Designing a nanobody against a ComFB family protein

The surface this nanobody covers is mostly helical, with a patch of aromatic and aliphatic side chains alongside polar and charged ones. It belongs to the target, a late competence development ComFB family protein from Bacillaceae.

Target sequence: MKVFNAMEPLVAEAINDNWSEFNLPCKCEQCKNDVFALTLNNIQPRYVSKDSGMAYVRAQYFNKQMMANIYVKIAEAVNIVAKNPQCANFQRN

Starting nanobody: QVQLQESGGGSVQAGGSLRLSCVASGSNFRLIFGDWYRQAPGKQRELVAGIQIFGKTNYGDFVKGRFTISRDNAKNTVYLQMDSLKPEDTAVYYCAAEVWTEPTPLIKYWGHGTQVTVSS

The predicted pose of the binder on its target:
């Protein structure tokens, strides 16, 4: 069985589009993935099984109100990662 | 509820500079979008500049690099630095903010406006 979380490409696009603006002590790929995972785990997933379902969900996010919720969750994730980076550059025992 | 208060308006000669401030006050809110609009007598209100929560900006075509919008999230303040002012920049400048408050969706608030007058 195969399903897709339609929120993954939406959140990834929002993070990528704003990445240069984030105030993080480390911007490595691991820190980016941590922001991505934290964001996804704090939003309602939208599972779909077809490309038409992916397109339907994406179309809903032309709405400024729905995108603002994504931005709020990204901002929260950035703050968490900024305070305690989990990448090899900052990891301590 | 959120309240917006503009400041920094006034009179200046052409070529001069002004810095407008818009302070958002209230409890348990997050400023997602901040905008400056202006309205000259007999004209429609027009967007001057916008800034979103992460700092990306957009400007009206007439700005042509003369104005810079910025924000200080710690102070819940949006700024408009206006340089190389021209008499046609004379208008009332309005702050607008779209604010997130749990659990409500975005709510748009407007300030009362601040007068900017540019004399030749």
């Amino acid at each position: 069985m195969k399903v897709f979380n339609a929120m993954e490409p939406l959140v990834a696009e929002a993070i990528n589009d704003n990445w240069s603006e984030f105030n993080l002590p480390c911007k490595c790929e691991q820190c980016k993935n941590d922001v991505f995972a934290l964001t996804l785990n704090n939003i309602q997933p939208r599972y779909v099984s077809k490309d038409s379902g992916m397109a339907y969900v994406r179309a809903q996010y032309f709405n400024k109100q729905m995108m603002a919720n994504i931005y709020v969750k990204i901002a929260e994730a950035v703050n968490i990662v900024a305070k305690n980076p989990q990448c090899a550059n900052f990891q301590r025992n | 509820q959120v309240q917006l208060q503009e400041s920094g308006g006034g009179s200046v000669q052409a070529g001069g500079s002004l810095r407008l401030s818009c302070v958002a006050s209230g409890s348990n809110f997050r400023l997602i979008f901040g905008d400056w609009y202006r309205q000259a007598p007999g004209k429609q209100r027009e967007l001057v500049a916008g800034i979103q929560i992460f700092g990306k900006t957009n400007y009206g075509d007439f700005v042509k690099g003369r104005f810079t919008i910025s924000r200080d999230n710690a102070k819940n303040t949006v700024y408009l630095q206006m340089d190389s002012l021209k008499p046609e920049d004379t208008a009332v400048y309005y702050c607008a903010a779209e604010v997130w408050t749990e659990p409500t969706p975005l709510i748009k608030y407007w300030g009362h406006g601040t007068q900017v007058t540019v004399s030749s």

All structures and binding effects here are computed, and would need confirming by experiment. Numbering runs sequentially along each chain, with no antibody scheme, and residues are the binder's unless marked as the target's. Each trial makes swaps in the current lead, initially the starting nanobody.

Q: Phe54 in CDR2 nestles against target Asn18, Phe22, Tyr71, Ile74 and Ala75, while Gly55 grazes target Glu21. Does p.Phe54Ile + p.Gly55Arg hurt binding?

A: Yes, predicted binding suffers badly, and no reliable complex emerges. Branched isoleucine may fit this largely hydrophobic patch poorly, or arginine may strain a loop shaped around glycine.

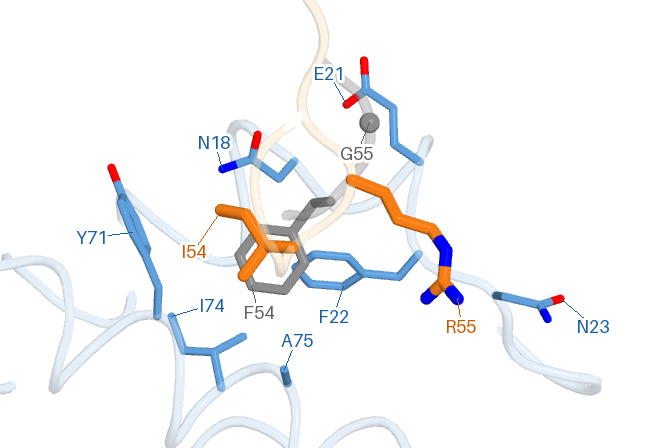
The p.Phe54Ile + p.Gly55Arg swaps, old side chains gray and new ones orange, with target residues including Glu21, Phe22 and Tyr71 in blue. Throughout, dashed lines are the polar contacts of just the one model drawn; the text follows the consensus of the predictions, so the two can differ.

Q: Gln52 hydrogen-bonds to target Asn18. Leu106 in CDR3 rests against target Gln65 and Ala68, its backbone hydrogen-bonding to the former. Is it true that p.Gln52Glu + p.Leu106Ile would impair recognition?

A: True, modelled recognition is severely impaired, leaving the binder's placement uncertain. Glutamate cannot donate a hydrogen bond as glutamine does, and isoleucine branches closer to the backbone than leucine; either could matter.

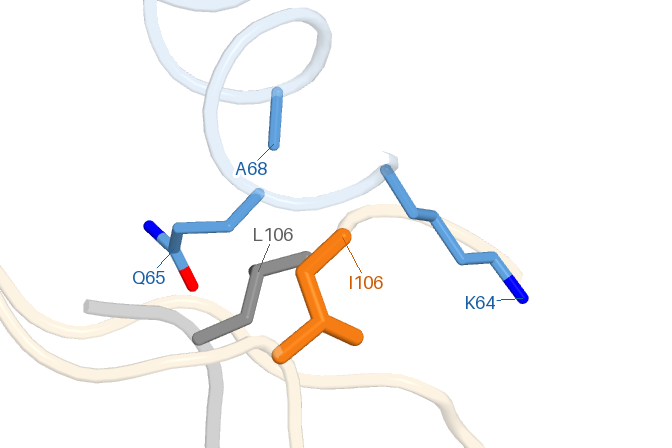
The p.Leu106Ile swap beside target Lys64, Gln65 and Ala68.

Q: Ile32 in CDR1 brushes target Ala68, Tyr71 and Val72, and Ile53 leans on that same tyrosine. After p.Ile32Thr + p.Ile53Asp, does the nanobody bind more or less avidly?

A: Far less avidly, the prediction suggests. The new contacts are unresolved, but polar and charged groups probably make poor partners for this water-repelling surface.

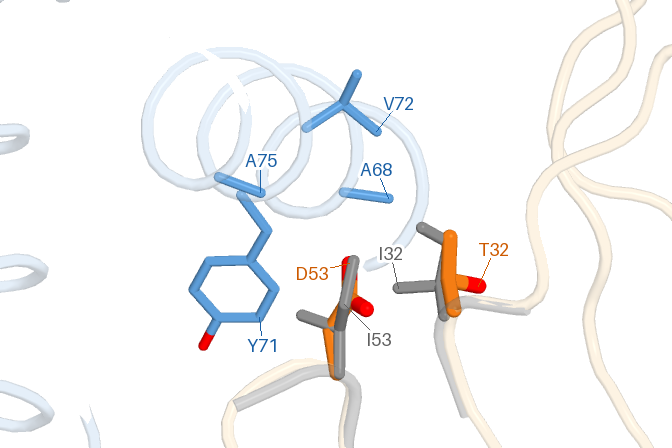
The p.Ile32Thr + p.Ile53Asp swaps overlaid on the earlier pose, near target Ala68, Tyr71 and Val72.

Q: Phe54 covers the patch around target Phe22, and Leu106 meets target Gln65 and Ala68. Does p.Phe54Leu + p.Leu106Phe hurt binding?

A: Yes, computed binding falls steeply, with no dependable bound arrangement. Both positions remain hydrophobic, so shape is the likelier problem, perhaps a ring too bulky for position 106.

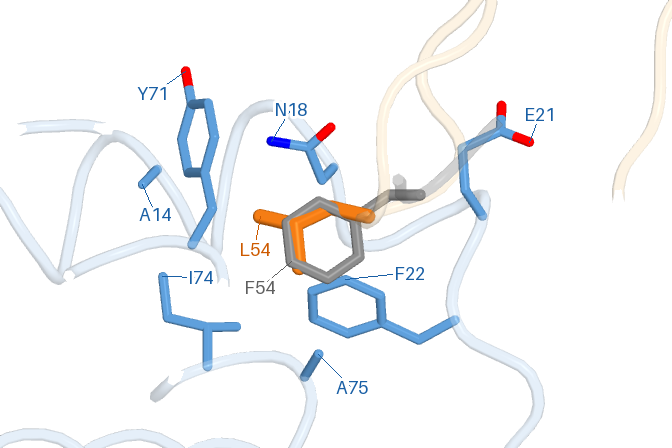
The p.Phe54Leu swap among target Asn18, Phe22, Tyr71 and Ile74.

Q: Arg30 skims target Val72, Ala75 and Glu76, and Phe54 occupies the hydrophobic patch. Lys56 hydrogen-bonds to the backbone of target Asp17 and lies against target Glu21, while Glu98 forms a salt bridge with target Lys64. Is it true that p.Arg30Glu + p.Phe54Tyr + p.Lys56Gly + p.Glu98Thr would impair recognition?

A: True, recognition is predicted to be much poorer, and the geometry is unclear. Removing the salt bridge's negative partner may contribute, although these swaps cannot be judged separately.

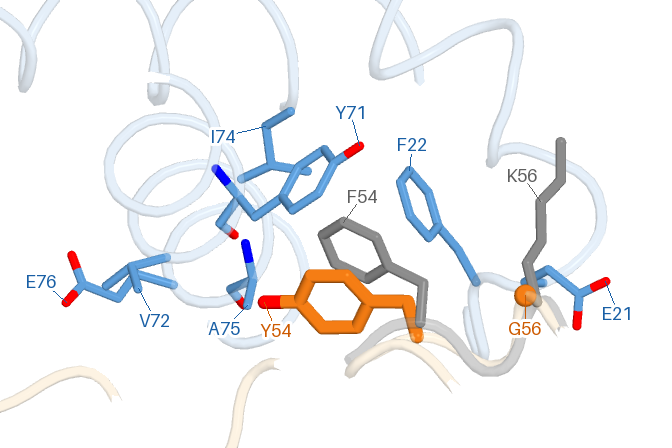
The p.Phe54Tyr + p.Lys56Gly swaps superimposed on the earlier pose, with target Glu21, Phe22 and Tyr71.

Q: Ile32 lightly contacts target Ala68, Tyr71 and Val72, while Trp100 in CDR3 lies across target Ala68, Asn69 and Val72. After p.Ile32Phe + p.Trp100Tyr, is binding more or less avid?

A: Much less avid in the model, which offers no trustworthy placement. Both positions face the same stretch of helix, where a new ring at 32 might cause crowding.

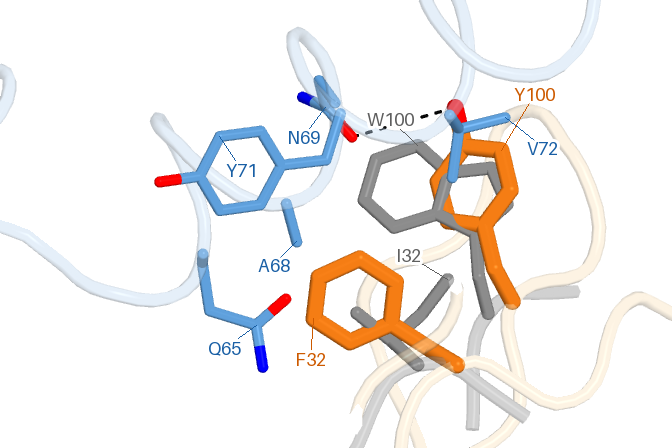
The p.Ile32Phe + p.Trp100Tyr swaps facing target Ala68, Asn69, Tyr71 and Val72.

Q: Ile32 sits loosely by target Ala68, Gln52 bonds to target Asn18, Lys56 bonds to the backbone of target Asp17, and Pro105 just reaches target Gln65. Does p.Ile32Phe + p.Gln52Asn + p.Lys56Gln + p.Pro105Ile hurt binding?

A: Yes, expected binding drops sharply, and contacts cannot be assigned. Another loss involving Phe32 adds to the suspicion of crowding without proving it.

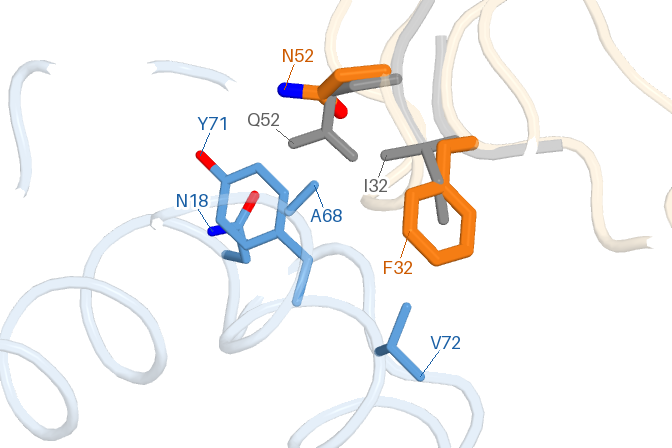
The p.Ile32Phe + p.Gln52Asn swaps laid over the earlier pose, near target Asn18, Ala68 and Tyr71.

Q: Phe33 presses against target Lys64 and Tyr71, Phe54 covers the hydrophobic patch, Pro105 grazes target Gln65, and Leu106 meets target Gln65 and Ala68. Is it true that p.Phe33Gln + p.Phe54Leu + p.Pro105Leu + p.Leu106Glu would impair recognition?

A: True, predicted recognition is impaired, with no settled binding mode. Polar replacements at 33 and 106 plausibly give up useful hydrophobic contact.

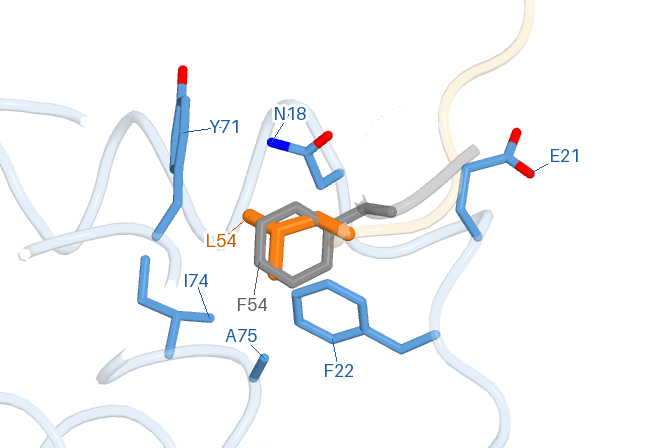
The p.Phe54Leu swap with target Phe22, Tyr71, Ile74 and Ala75.

Q: Phe54 lies against target Asn18, Phe22, Tyr71, Ile74 and Ala75, whereas Pro105 scarcely meets target Gln65. After p.Phe54Leu + p.Pro105Gly, does the nanobody bind more or less avidly?

A: Apparently neither; computed binding looks about the same, and the starting design remains the current lead. Leu54 reaches the same partners, and Gly105 stays marginal. Arg30 gains a salt bridge to target Glu76, Ile53 reaches target Ala75 and Leu106 reaches target Lys64, while Trp100 loses target Val72. Leucine seems an adequate substitute here, suggesting that its companion swaps mattered in the earlier losses.

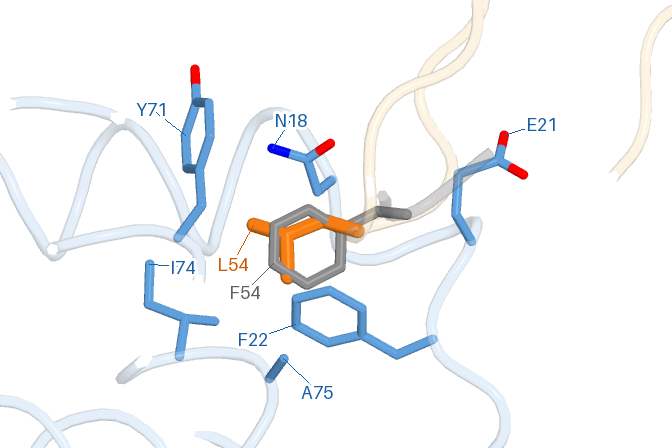
The p.Phe54Leu swap beside target Asn18, Phe22, Tyr71 and Ala75.

Q: Ile53 rests on target Tyr71, and Gly55 brushes target Glu21. Does p.Ile53Tyr + p.Gly55Ile hurt binding?

A: Yes, the predicted damage is large, and the binder cannot be placed with confidence. Added bulk on both sides of Phe54 may keep CDR2 from seating.

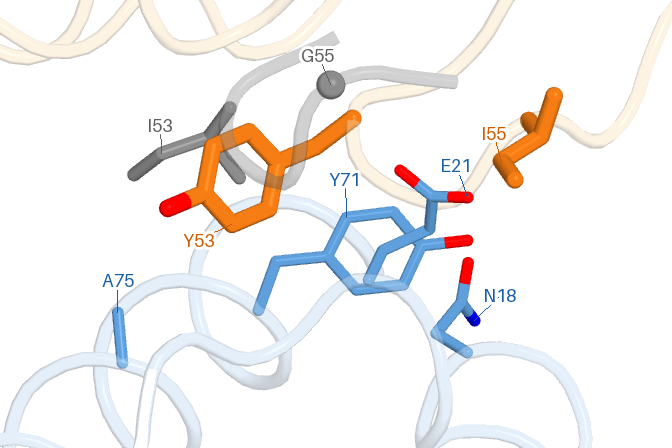
The p.Ile53Tyr + p.Gly55Ile swaps near target Asn18, Glu21, Tyr71 and Ala75.

Q: Phe54 sits in the patch around target Phe22, and Trp100 spans target Ala68, Asn69 and Val72. Is it true that p.Phe54Tyr + p.Trp100Leu would impair recognition?

A: True, modelled recognition is far weaker, with no reliable structure to inspect. The added hydroxyl may be unwelcome in the patch, or leucine may cover too little of the helix.

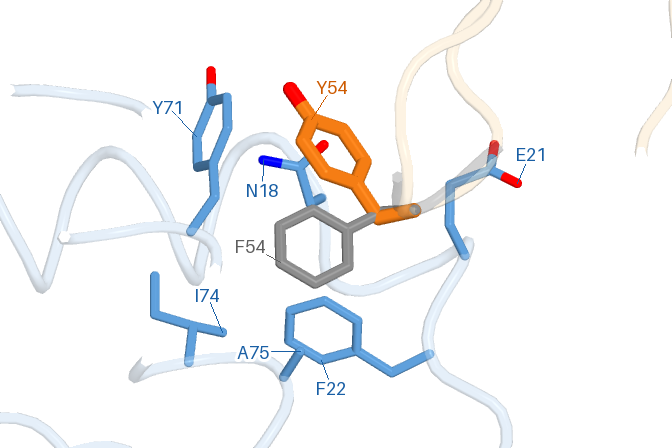
The p.Phe54Tyr swap overlaid on the earlier pose, among target Phe22, Tyr71 and Ile74.

Q: Gln52 bonds to target Asn18, and Trp100 covers target Ala68, Asn69 and Val72. Pro103 has no lasting target contact, and Pro105 skims target Gln65. After p.Gln52Asn + p.Trp100Tyr + p.Pro103Asp + p.Pro105Asn, is binding more or less avid?

A: Far more avid, by prediction, and this becomes the current lead. Asn52 keeps the bond to target Asn18 and also meets target Tyr71. Tyr100 still covers target Ala68 and Val72, and hydrogen-bonds to both the side chain and backbone of target Asn69. Asp103 has no steady partner, and Asn105 stays peripheral.

Elsewhere, Phe33 reaches target Ala68, Leu106 reaches target Lys64, and the Thr104 backbone bonds to target Gln65. The new hydrogen bonds may help, and removing the prolines may let CDR3 settle closer, but no single swap can take the credit.

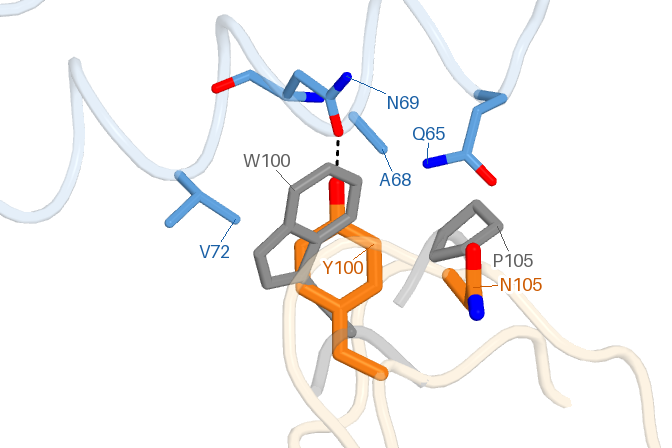
The p.Trp100Tyr + p.Pro105Asn swaps beside target Gln65, Ala68, Asn69 and Val72.

Q: Glu98 lies against target Lys64 in a salt bridge, and Leu106 contacts target Lys64, Gln65 and Ala68. Does p.Glu98Arg + p.Leu106Lys hurt binding?

A: Yes, computed binding is much worse, and no convincing complex forms. Both swaps put positive charge where target Lys64 would sit, making repulsion a likely cause.

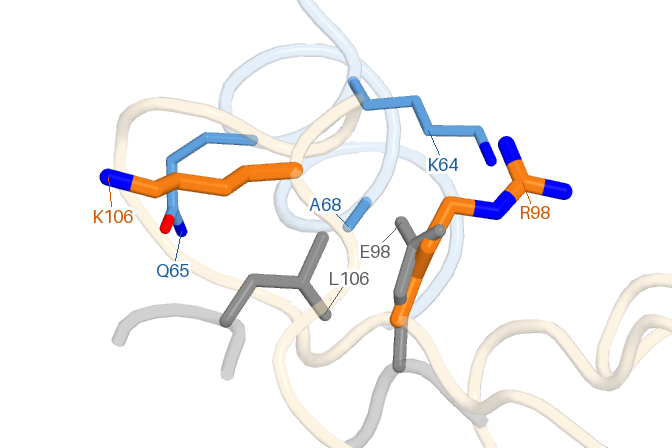
The p.Glu98Arg + p.Leu106Lys swaps superimposed on the earlier pose, with target Lys64, Gln65 and Ala68.

Q: Glu98 pairs with target Lys64, and Thr104 hydrogen-bonds through its backbone to target Gln65. Is it true that p.Glu98Asp + p.Thr104Glu would impair recognition?

A: Not true; recognition is predicted to improve, and both swaps join the current lead. Asp98 preserves the salt bridge with less side-chain contact, and Glu104 preserves the backbone bond. However, Lys108 now sits near the like-charged target Lys64, Phe33 loses target Ala68, and Tyr100 loses its bond to the backbone of target Asn69. These contacts do not explain the gain.

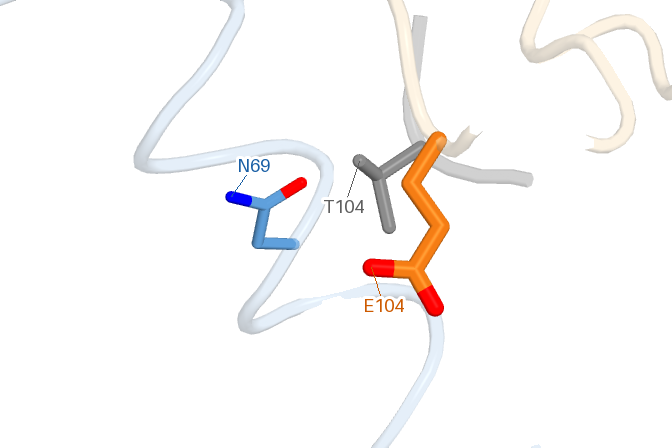
The p.Thr104Glu swap shown with target Asn69.

Q: Lys56 now rests on target Asp17 and bonds to its backbone, while Asp98 pairs with target Lys64. After p.Lys56Asn + p.Asp98Trp, does the nanobody bind more or less avidly?

A: Far less avidly, according to the model. Asn56 keeps the backbone bond, adds a hydrogen bond to target Asn18 and touches target Glu21. Trp98 lies against target Lys64 but cannot pair with its charge. Tyr100 loses target Ala68, and Glu104 loses its bond to target Gln65. The missing salt bridge and a disturbed CDR3 probably outweigh any benefit, including the separation of Lys108 from target Lys64.

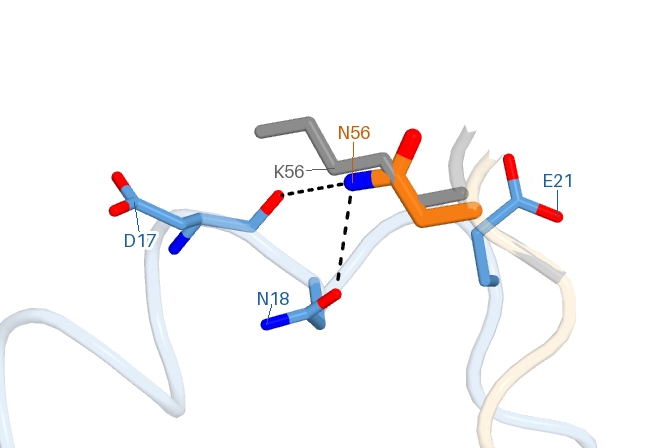
The p.Lys56Asn swap near target Asp17, Asn18 and Glu21.

Q: Phe54 fills the hydrophobic patch, and Tyr100 covers target Ala68 and Val72 while bonding to target Asn69. Does p.Phe54Asp + p.Tyr100Pro hurt binding?

A: Yes, a heavy loss is predicted, with the interface unresolved. Burying aspartate is probably costly, and proline offers neither tyrosine's aromatic face nor its hydroxyl.

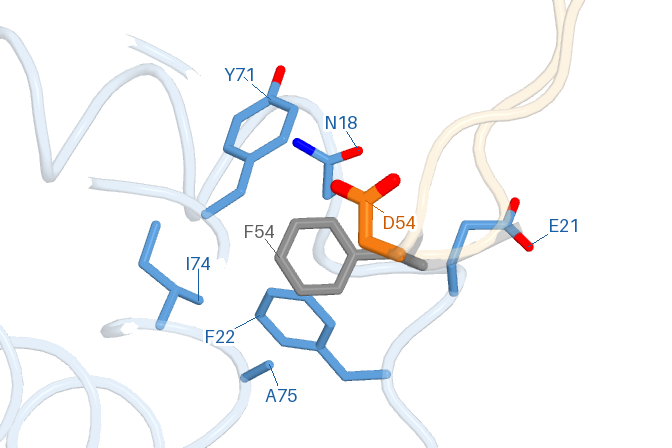
The p.Phe54Asp swap laid over the earlier pose, among target Phe22, Tyr71 and Ile74.

Q: Ile32 now leans on target Ala68, Phe33 on target Lys64 and Tyr71, and Phe54 on the patch around target Phe22. The Glu104 backbone bonds to target Gln65. Is it true that p.Ile32Leu + p.Phe33Asp + p.Phe54Val + p.Glu104Met would impair recognition?

A: True, expected recognition is greatly impaired, and the binding mode is uncertain. Stripping both phenylalanine rings from around target Tyr71 plausibly undermines the hydrophobic core of the interface.

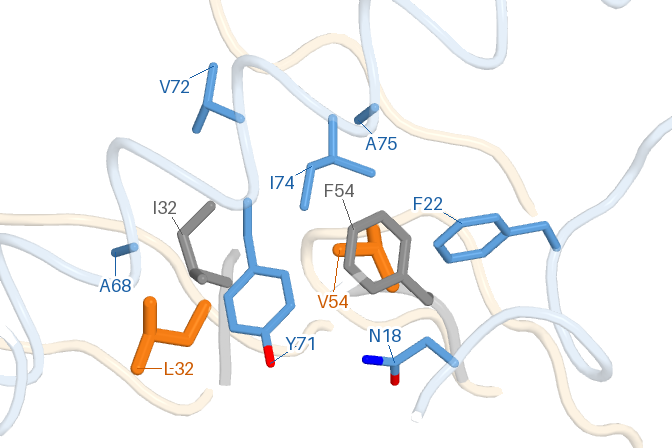
The p.Ile32Leu + p.Phe54Val swaps facing target Phe22, Ala68 and Tyr71.

Q: Ile32 meets target Ala68, Phe54 covers the hydrophobic patch, Tyr100 bonds to target Asn69, and Leu106 lies along target Lys64, Gln65 and Ala68. After p.Ile32Leu + p.Phe54Glu + p.Tyr100Ser + p.Leu106Gln, is binding more or less avid?

A: Much less avid, as computed, with no dependable contacts to read. Making 54, 100 and 106 more polar together probably sacrifices too much nonpolar surface.

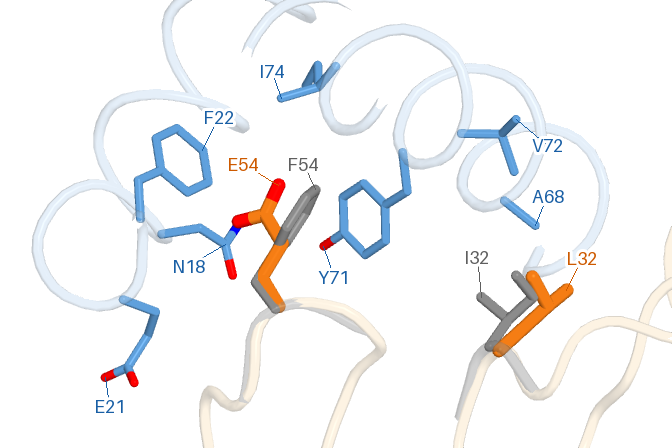
The p.Ile32Leu + p.Phe54Glu swaps overlaid on the earlier pose, near target Phe22, Ala68 and Tyr71.

Q: Arg30 in CDR1 only brushes target Val72 and Ala75, and Thr57 in CDR2 has no consistent target partner. Does p.Arg30Leu + p.Thr57Ser hurt binding?

A: No, it helps predicted binding, and both swaps are kept. Leu30 settles against target Val72, while Ser57 makes no steady contact. Leucine's hydrophobic match with valine is the likelier explanation, though an indirect effect of serine cannot be excluded.

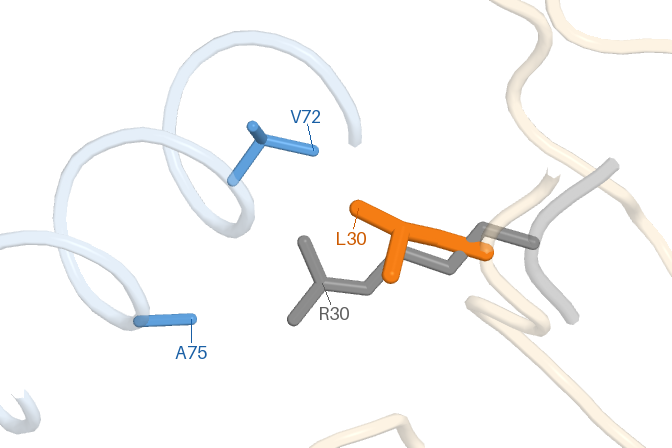
The p.Arg30Leu swap beside target Val72 and Ala75.

That design is the best overall, with a confidently modelled interface and far better predicted binding than the start. It carries p.Arg30Leu + p.Gln52Asn + p.Thr57Ser + p.Glu98Asp + p.Trp100Tyr + p.Pro103Asp + p.Thr104Glu + p.Pro105Asn.

Final sequence: QVQLQESGGGSVQAGGSLRLSCVASGSNFLLIFGDWYRQAPGKQRELVAGINIFGKSNYGDFVKGRFTISRDNAKNTVYLQMDSLKPEDTAVYYCAADVYTEDENLIKYWGHGTQVTVSS

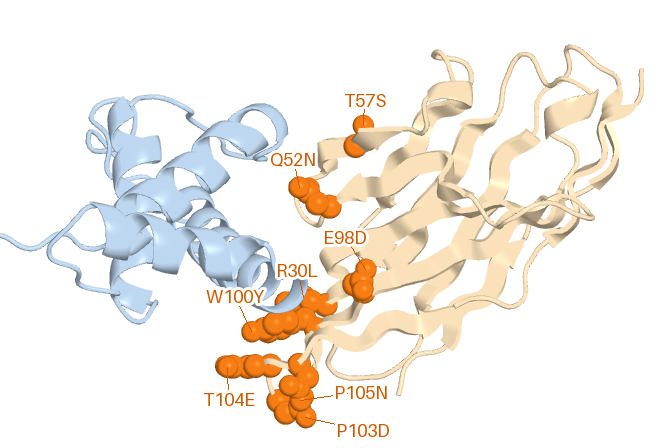
The whole final complex, target pale blue and binder pale orange, with side chains that differ from the start as orange spheres.

Q: What does this target want from a binder?

A: The predictions favor a hydrophobic core, with Phe33, Ile53 and Phe54 gathered around target Tyr71. Position 54 also reaches target Phe22, Ile74 and Ala75, and suits phenylalanine, with leucine tolerated in one combination. Aliphatic side chains extend the core: Leu30 on target Val72, Ile32 on target Ala68, and Leu106 along target Lys64, Gln65 and Ala68.

Around it, they favor matched polar partners: a small amide at 52 for target Asn18, tyrosine at 100 for target Asn69, and an acid at 98 for target Lys64. Lys56 bonds to the backbone of target Asp17, while the backbones at 104 and 106 hold target Gln65, perhaps more easily without neighboring prolines.

They disfavor charge in the hydrophobic core, extra bulk at 32, 53 or 55, and replacing the acid at 98, or introducing positive side chains at 98 and 106. Because every trial combines swaps, each preference for an individual position remains an inference.